Nanobody variants against a Photobacterium FAD-binding protein

The starting design is a nanobody modelled against an FAD-binding FR-type domain-containing protein from Photobacterium. Its CDR3 loop lies across the target's strands and reaches nearby helices, while CDR1 and CDR2 meet the surrounding loops. All structures and outcomes here are computed, and none is measured.

Target: MERTITQSTTPFKFVSMEWLNAHTLSLKLQPERPYPYRAGQYLALPLPASQKSMPFSIASKPTLVEGQKGNDHAAIEIQIGGVLPNSDLALDIAQFRSHWLHQQSLFLGPAAGDAYFRETNNPITVIAGGSGFSYAKSVVLEALSQPDTSSITLYWGAKSLADLYEHEAMMALSKQHPQFEYVPVVESLSSKSKAKAGDATKLHQGKLLDIFFANTSLKEEQDIYLCGRYQMVQTAYQQIVAINPELANRVHSDALPPQSVREKNHV

Starting nanobody: QLQLVESGGGLVQAGGSLRLSCTASGSTSFMGWFRQGPGKEREFVASIDYRGRLIYYVDSVKGRFTISRDNAKNTLYLQMNSLKSEDTAVYYCAAIEEFSSGDFDHWGKGTRVTVSS

Predicted structure:
Amino acid sequence: MERTITQSTTPFKFVSMEWLNAHTLSLKLQPERPYPYRAGQYLALPLPASQKSMPFSIASKPTLVEGQKGNDHAAIEIQIGGVLPNSDLALDIAQFRSHWLHQQSLFLGPAAGDAYFRETNNPITVIAGGSGFSYAKSVVLEALSQPDTSSITLYWGAKSLADLYEHEAMMALSKQHPQFEYVPVVESLSSKSKAKAGDATKLHQGKLLDIFFANTSLKEEQDIYLCGRYQMVQTAYQQIVAINPELANRVHSDALPPQSVREKNHV
Amino acid sequence: QLQLVESGGGLVQAGGSLRLSCTASGSTSFMGWFRQGPGKEREFVASIDYRGRLIYYVDSVKGRFTISRDNAKNTLYLQMNSLKSEDTAVYYCAAIEEFSSGDFDHWGKGTRVTVSS
């Protein structure tokens, strides 16, 4: 069967390039014509110096089209992690900055991915490991924009507090929205990091999935969004389904087969 | 731990064709092919998402190589046509855990392709 894909591109202008920490860059791009996507989708970013094109989660949420603004030219955000000095990725970022300086457009293909946000009234849990946060941010922001959101919980795990590169932003968002609970989880916590975290956060030390399973009831219908290392996603999915098989089609992740394939394999 | 196993490499004359296969031990949404020629750094060849909606090739192989996948078998393919001596390399299958770093996280051990003049 032929798998020919026509990849039309959309030109984007650069809006901003801001470091979120020493190794994570926030890239904001303005589409020059409508760019449809759903929260939780990804796109392929050309990286010429790295000589590859790679998928990156779109960390922003879609803008409402009808009833509020009448257009969908809103900027999108891509978060690029693991940028080391003198790396090919650092050269690609320098090339993006040059394109920005010279007002050159970046051409991007369509958004893709099946683990996008589901418009339900269900409670929502998002579990993100490390830089899987880009996916989680999109889903959380979209969920918060819905008019009838029951509860939203984000578990964000990393090795250390410094690796939670939008920790303060998530704390602020949680203070602004009573329906949103933010649960940061770190594997290790230094004395300096403990003092910096303060008493205002519920910073957990431990393994991400241990904290999730200890604090979340899986008895009710709910939507669970997973992003992170392959093994973490597989382990979480298997344990969720073992506890409640009715959630098998309510767990969303790009590291899992699409729901239709899971249903066919279980029939 | 996700495991990736390549096969299908061999000796082929310039202008010939080979089809590489990579069997994954589990499902993953984004996979690709890389190659490392003699004395060269490993370089990207092609990538494909789960549904084949996002496909990318390095310029040097466009029109000659075709990436595809059979998701029922967890198998990734690279059809290599019109092979040239510069295509001689060890070819690696790769997969991504996280969509944030521009890196592939899982690698096979590779399969050798030799293109003779």

Mutations are always in the nanobody, and each variant is built on and compared with the best design so far.

What do E98D and S100L do together? Both original residues hydrogen-bond to target S131; E98 also touches target G228, and S100 pairs backbones with target G81.

Result: Predicted affinity decreases sharply, and no reliable binding pose emerges. A shorter acid may lose its reach, or leucine may crowd the loop.

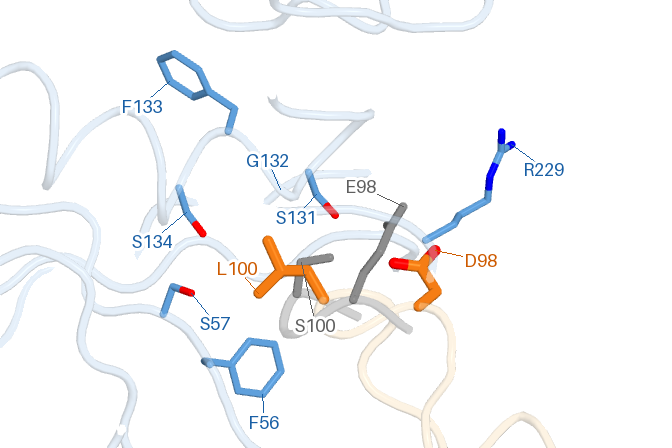
E98D and S100L near target F56, S57, S131 and R229, with old side chains gray, new ones orange and target residues blue. Throughout, dashed lines are the polar contacts of just the one model drawn; a bond that most other predictions lack is treated as absent in the text.

How about L54F with Y56R? L54 rests against target Y42, L43, P110 and A112, and Y56 against target K52 and S53.

Result: The variant ranks far worse and cannot be placed with confidence. The ring may be too bulky, or arginine may be repelled by target K52.

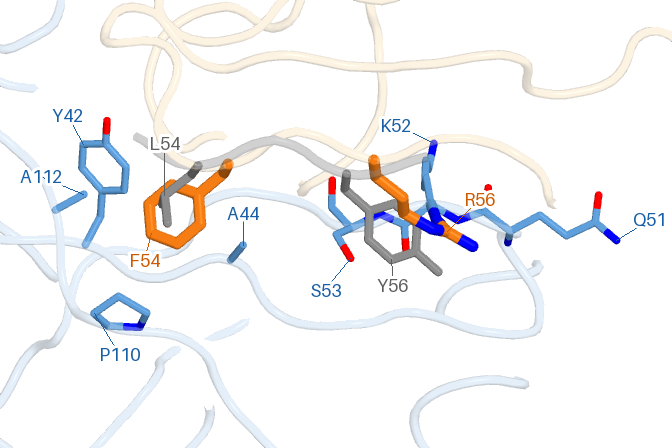
L54F and Y56R beside target Y42, K52, S53 and P110.

What if E98D comes with S100F, again replacing two hydrogen-bond partners of target S131?

Result: This pair underperforms badly in silico, with no dependable pose. Lost polar contacts and added bulk are both plausible causes.

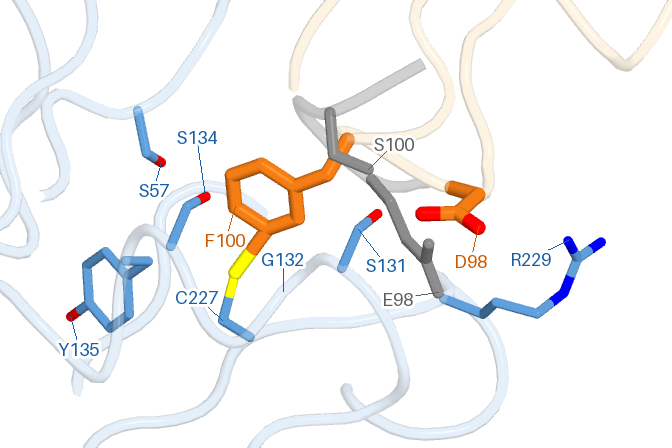
E98D and S100F near target S57, S131, C227 and R229.

How does G26E fare with L54Y? G26 only grazes target Y230, while L54 sits on the patch around target Y42 and P110.

Result: It ranks much worse, and its placement is uncertain. Another aromatic at 54 suggests crowding, though losing the flexible glycine could also matter.

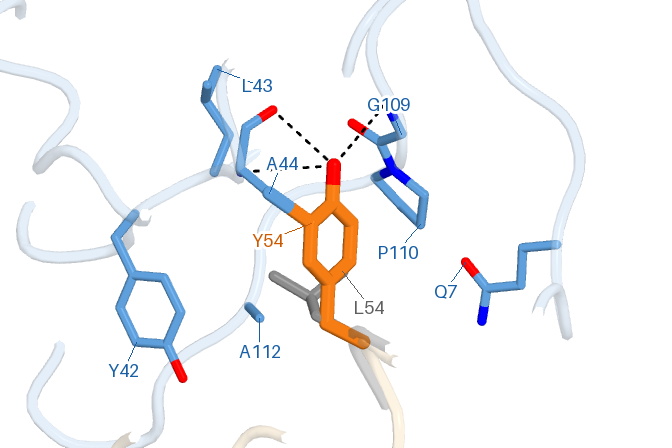
L54Y among target Y42, L43, P110 and A112.

What does F99L do alone? F99 contacts target Y42, P55, F56 and D254, and pairs backbones with target S57.

Result: Predicted affinity increases, and F99L is carried forward. L99 still touches target Y42 and P55, and its backbone bonds to target S131. Nanobody E97 and S100 gain backbone pairings with target Y230 and P55 respectively, although nanobody I96 leaves target M54. The smaller side chain may let CDR3 settle differently.

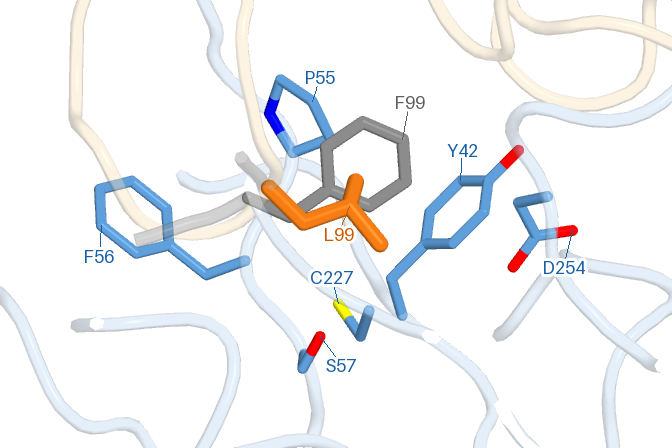
F99L beside target Y42, P55, F56 and D254.

What happens with I96T, where isoleucine leans on target P55?

Result: The mutation is expected to hurt considerably. T96 merely brushes target M54, and nanobody L2, S27 and S29 lose their packing. Isoleucine probably provides a nonpolar support that positions other parts of the interface.

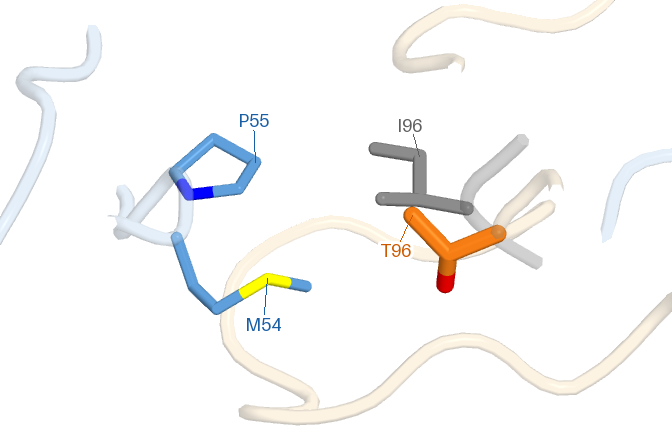
I96T next to target M54 and P55.

What about S29M with R51N? S29 touches target D254, and R51 forms a salt bridge with target D114.

Result: Predicted affinity decreases steeply. M29 adds contacts with target Y42 and P55, while N51 offers target D114 only a hydrogen bond. Losing the charge pair may outweigh the extra packing, or methionine may fit poorly.

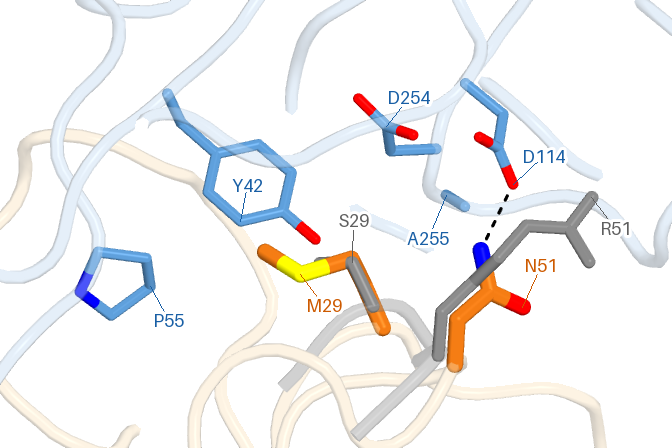
S29M and R51N near target Y42, P55, D114 and D254.

How do S47Y and S100Y compare? S47 skims target S53, while S100 now touches target F56 and bonds to the target backbone at P55 and S57.

Result: The variant ranks far worse, without a convincing pose. Either tyrosine may need more room than serine leaves.

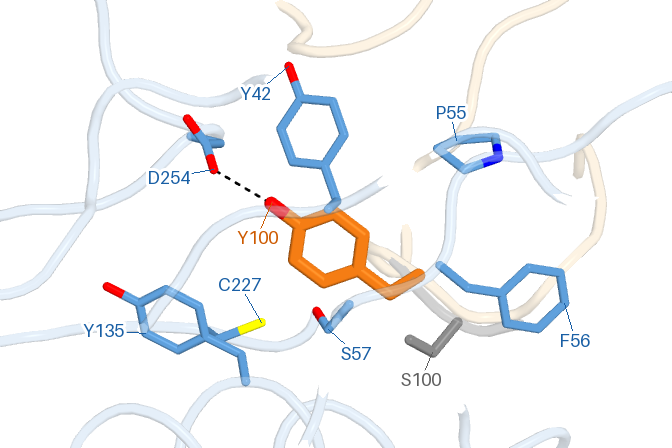
S100Y among target P55, F56, S57 and Y135.

What follows from S29P with F104Y? S29 lies against target D254, and F104 against target K52 and M54.

Result: This variant outperforms the best design so far in silico, and both mutations stay. P29 keeps target D254 and Y104 keeps target M54, while nanobody D49 loses its hydrogen bond to target Y42. The contacts do not explain the gain, though proline might stiffen CDR1.

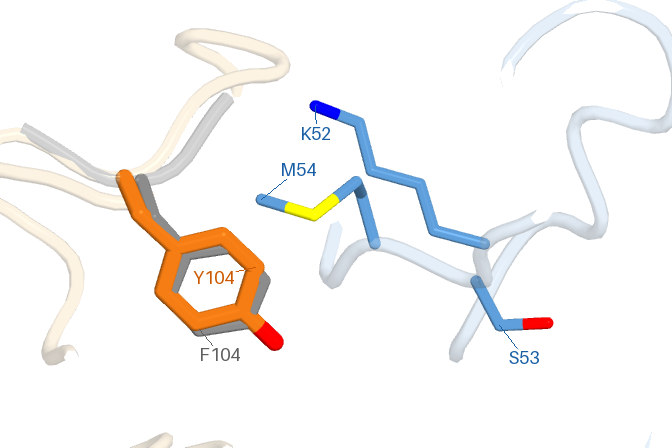
F104Y alongside target K52, S53 and M54.

What if R51G accompanies L99F? R51 pairs with target D114, and L99 contacts target Y42, P55, S131 and D254.

Result: The ranking is about unchanged, and neither mutation is kept. G51 makes no lasting contact. F99 regains its backbone bond to target S57, while the backbone pairings of nanobody E97 and S100 disappear. The salt bridge seems dispensable in this combination, and leucine's advantage may depend on context.

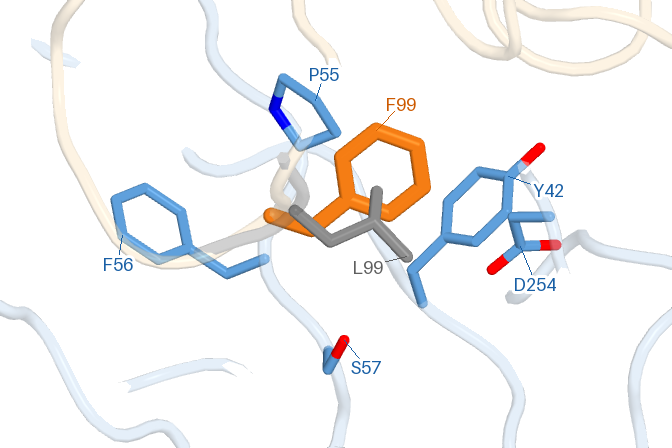
L99F beside target Y42, P55, F56 and S57.

What does S100F do by itself, replacing the serine that lies along target P55, F56 and S57?

Result: Predicted affinity decreases greatly, and no trustworthy pose remains. This mutation is enough to disrupt the modelled complex, suggesting a tight space, consistent with the other bulky replacements at 100.

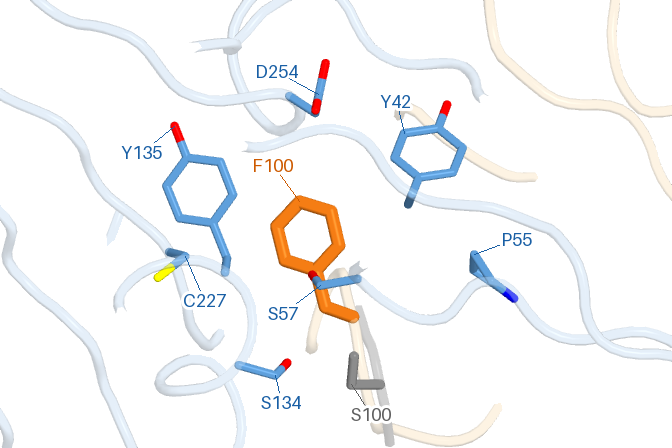
S100F near target P55, S57, Y135 and C227.

How does L54N fare with E97D? L54 covers target Y42 to A44, G109, P110 and A112. E97 salt-bridges target R229 and pairs backbones with target Y230.

Result: The pair ranks better and is carried forward. N54 touches target A44 and hydrogen-bonds to the backbone of target P110. D97 gives up the salt bridge but adds a bond to the backbone of target Y230. Short polar side chains may suit these backbone groups, though neither mutation can be credited alone.

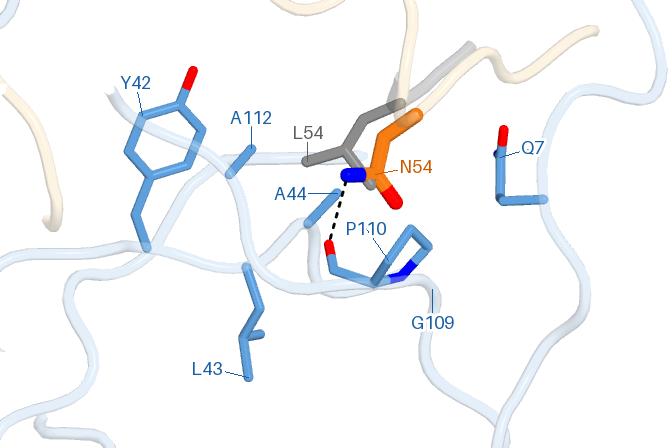
L54N among target Y42, A44, P110 and A112.

What about N54L with L99H? N54 bonds to target P110, while L99 nestles against target Y42, P55 and C227.

Result: In silico, the variant underperforms by a wide margin. L54 recovers broad packing and H99 hydrogen-bonds to target S57 and D254, but nanobody D97 loses its backbone pairing with target Y230. Polar histidine may suit this pocket poorly, and losing the asparagine's bond may contribute.

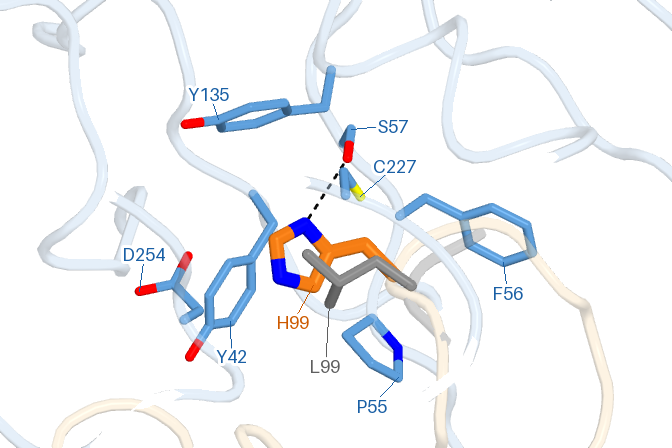
L99H near target Y42, S57, C227 and D254.

What does G102Y change, where glycine's backbone bonds to target K52?

Result: Predicted affinity holds about level, so glycine stays. Y102 keeps that bond and reaches target L47, D88, L89 and D92, while nanobody Y104 loses contact with target K52. There appears to be room here, but the added contacts bring no clear benefit.

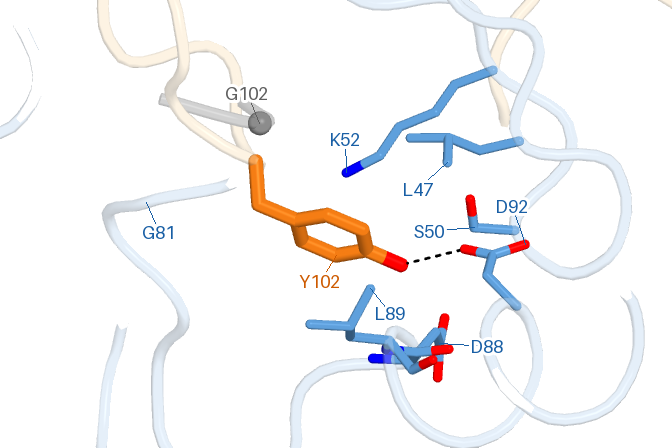
G102Y beside target L47, K52, D88, L89 and D92.

The best design overall carries S29P, L54N, E97D, F99L and F104Y. It ranks far better than the start, with a confidently predicted interface.

Final nanobody: QLQLVESGGGLVQAGGSLRLSCTASGSTPFMGWFRQGPGKEREFVASIDYRGRNIYYVDSVKGRFTISRDNAKNTLYLQMNSLKSEDTAVYYCAAIDELSSGDYDHWGKGTRVTVSS

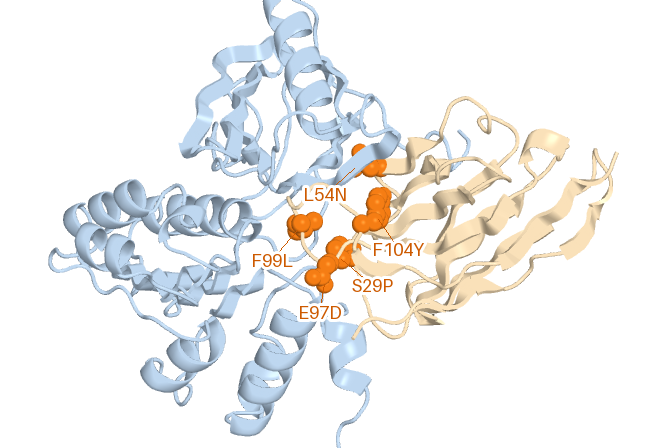
The final complex, with the target pale blue, the nanobody pale orange and side chains that differ from the start as orange spheres.

Against this target, the predictions favor a CDR3 that fits closely and bonds to the target backbone at P55, S57 and Y230. On the nanobody, that means nonpolar isoleucine at 96, a hydrophobic residue at 99, preferably leucine, and a small serine at 100, with E98 retained beside target S131. They also favor short polar residues at 54 and 97, and proline at 29 with tyrosine at 104, though only as tested pairs. The clearest things to avoid are bulk at 100 and threonine at 96. Aromatics at 54, aspartate at 98 and histidine at 99 are suspect, but appear only alongside other mutations.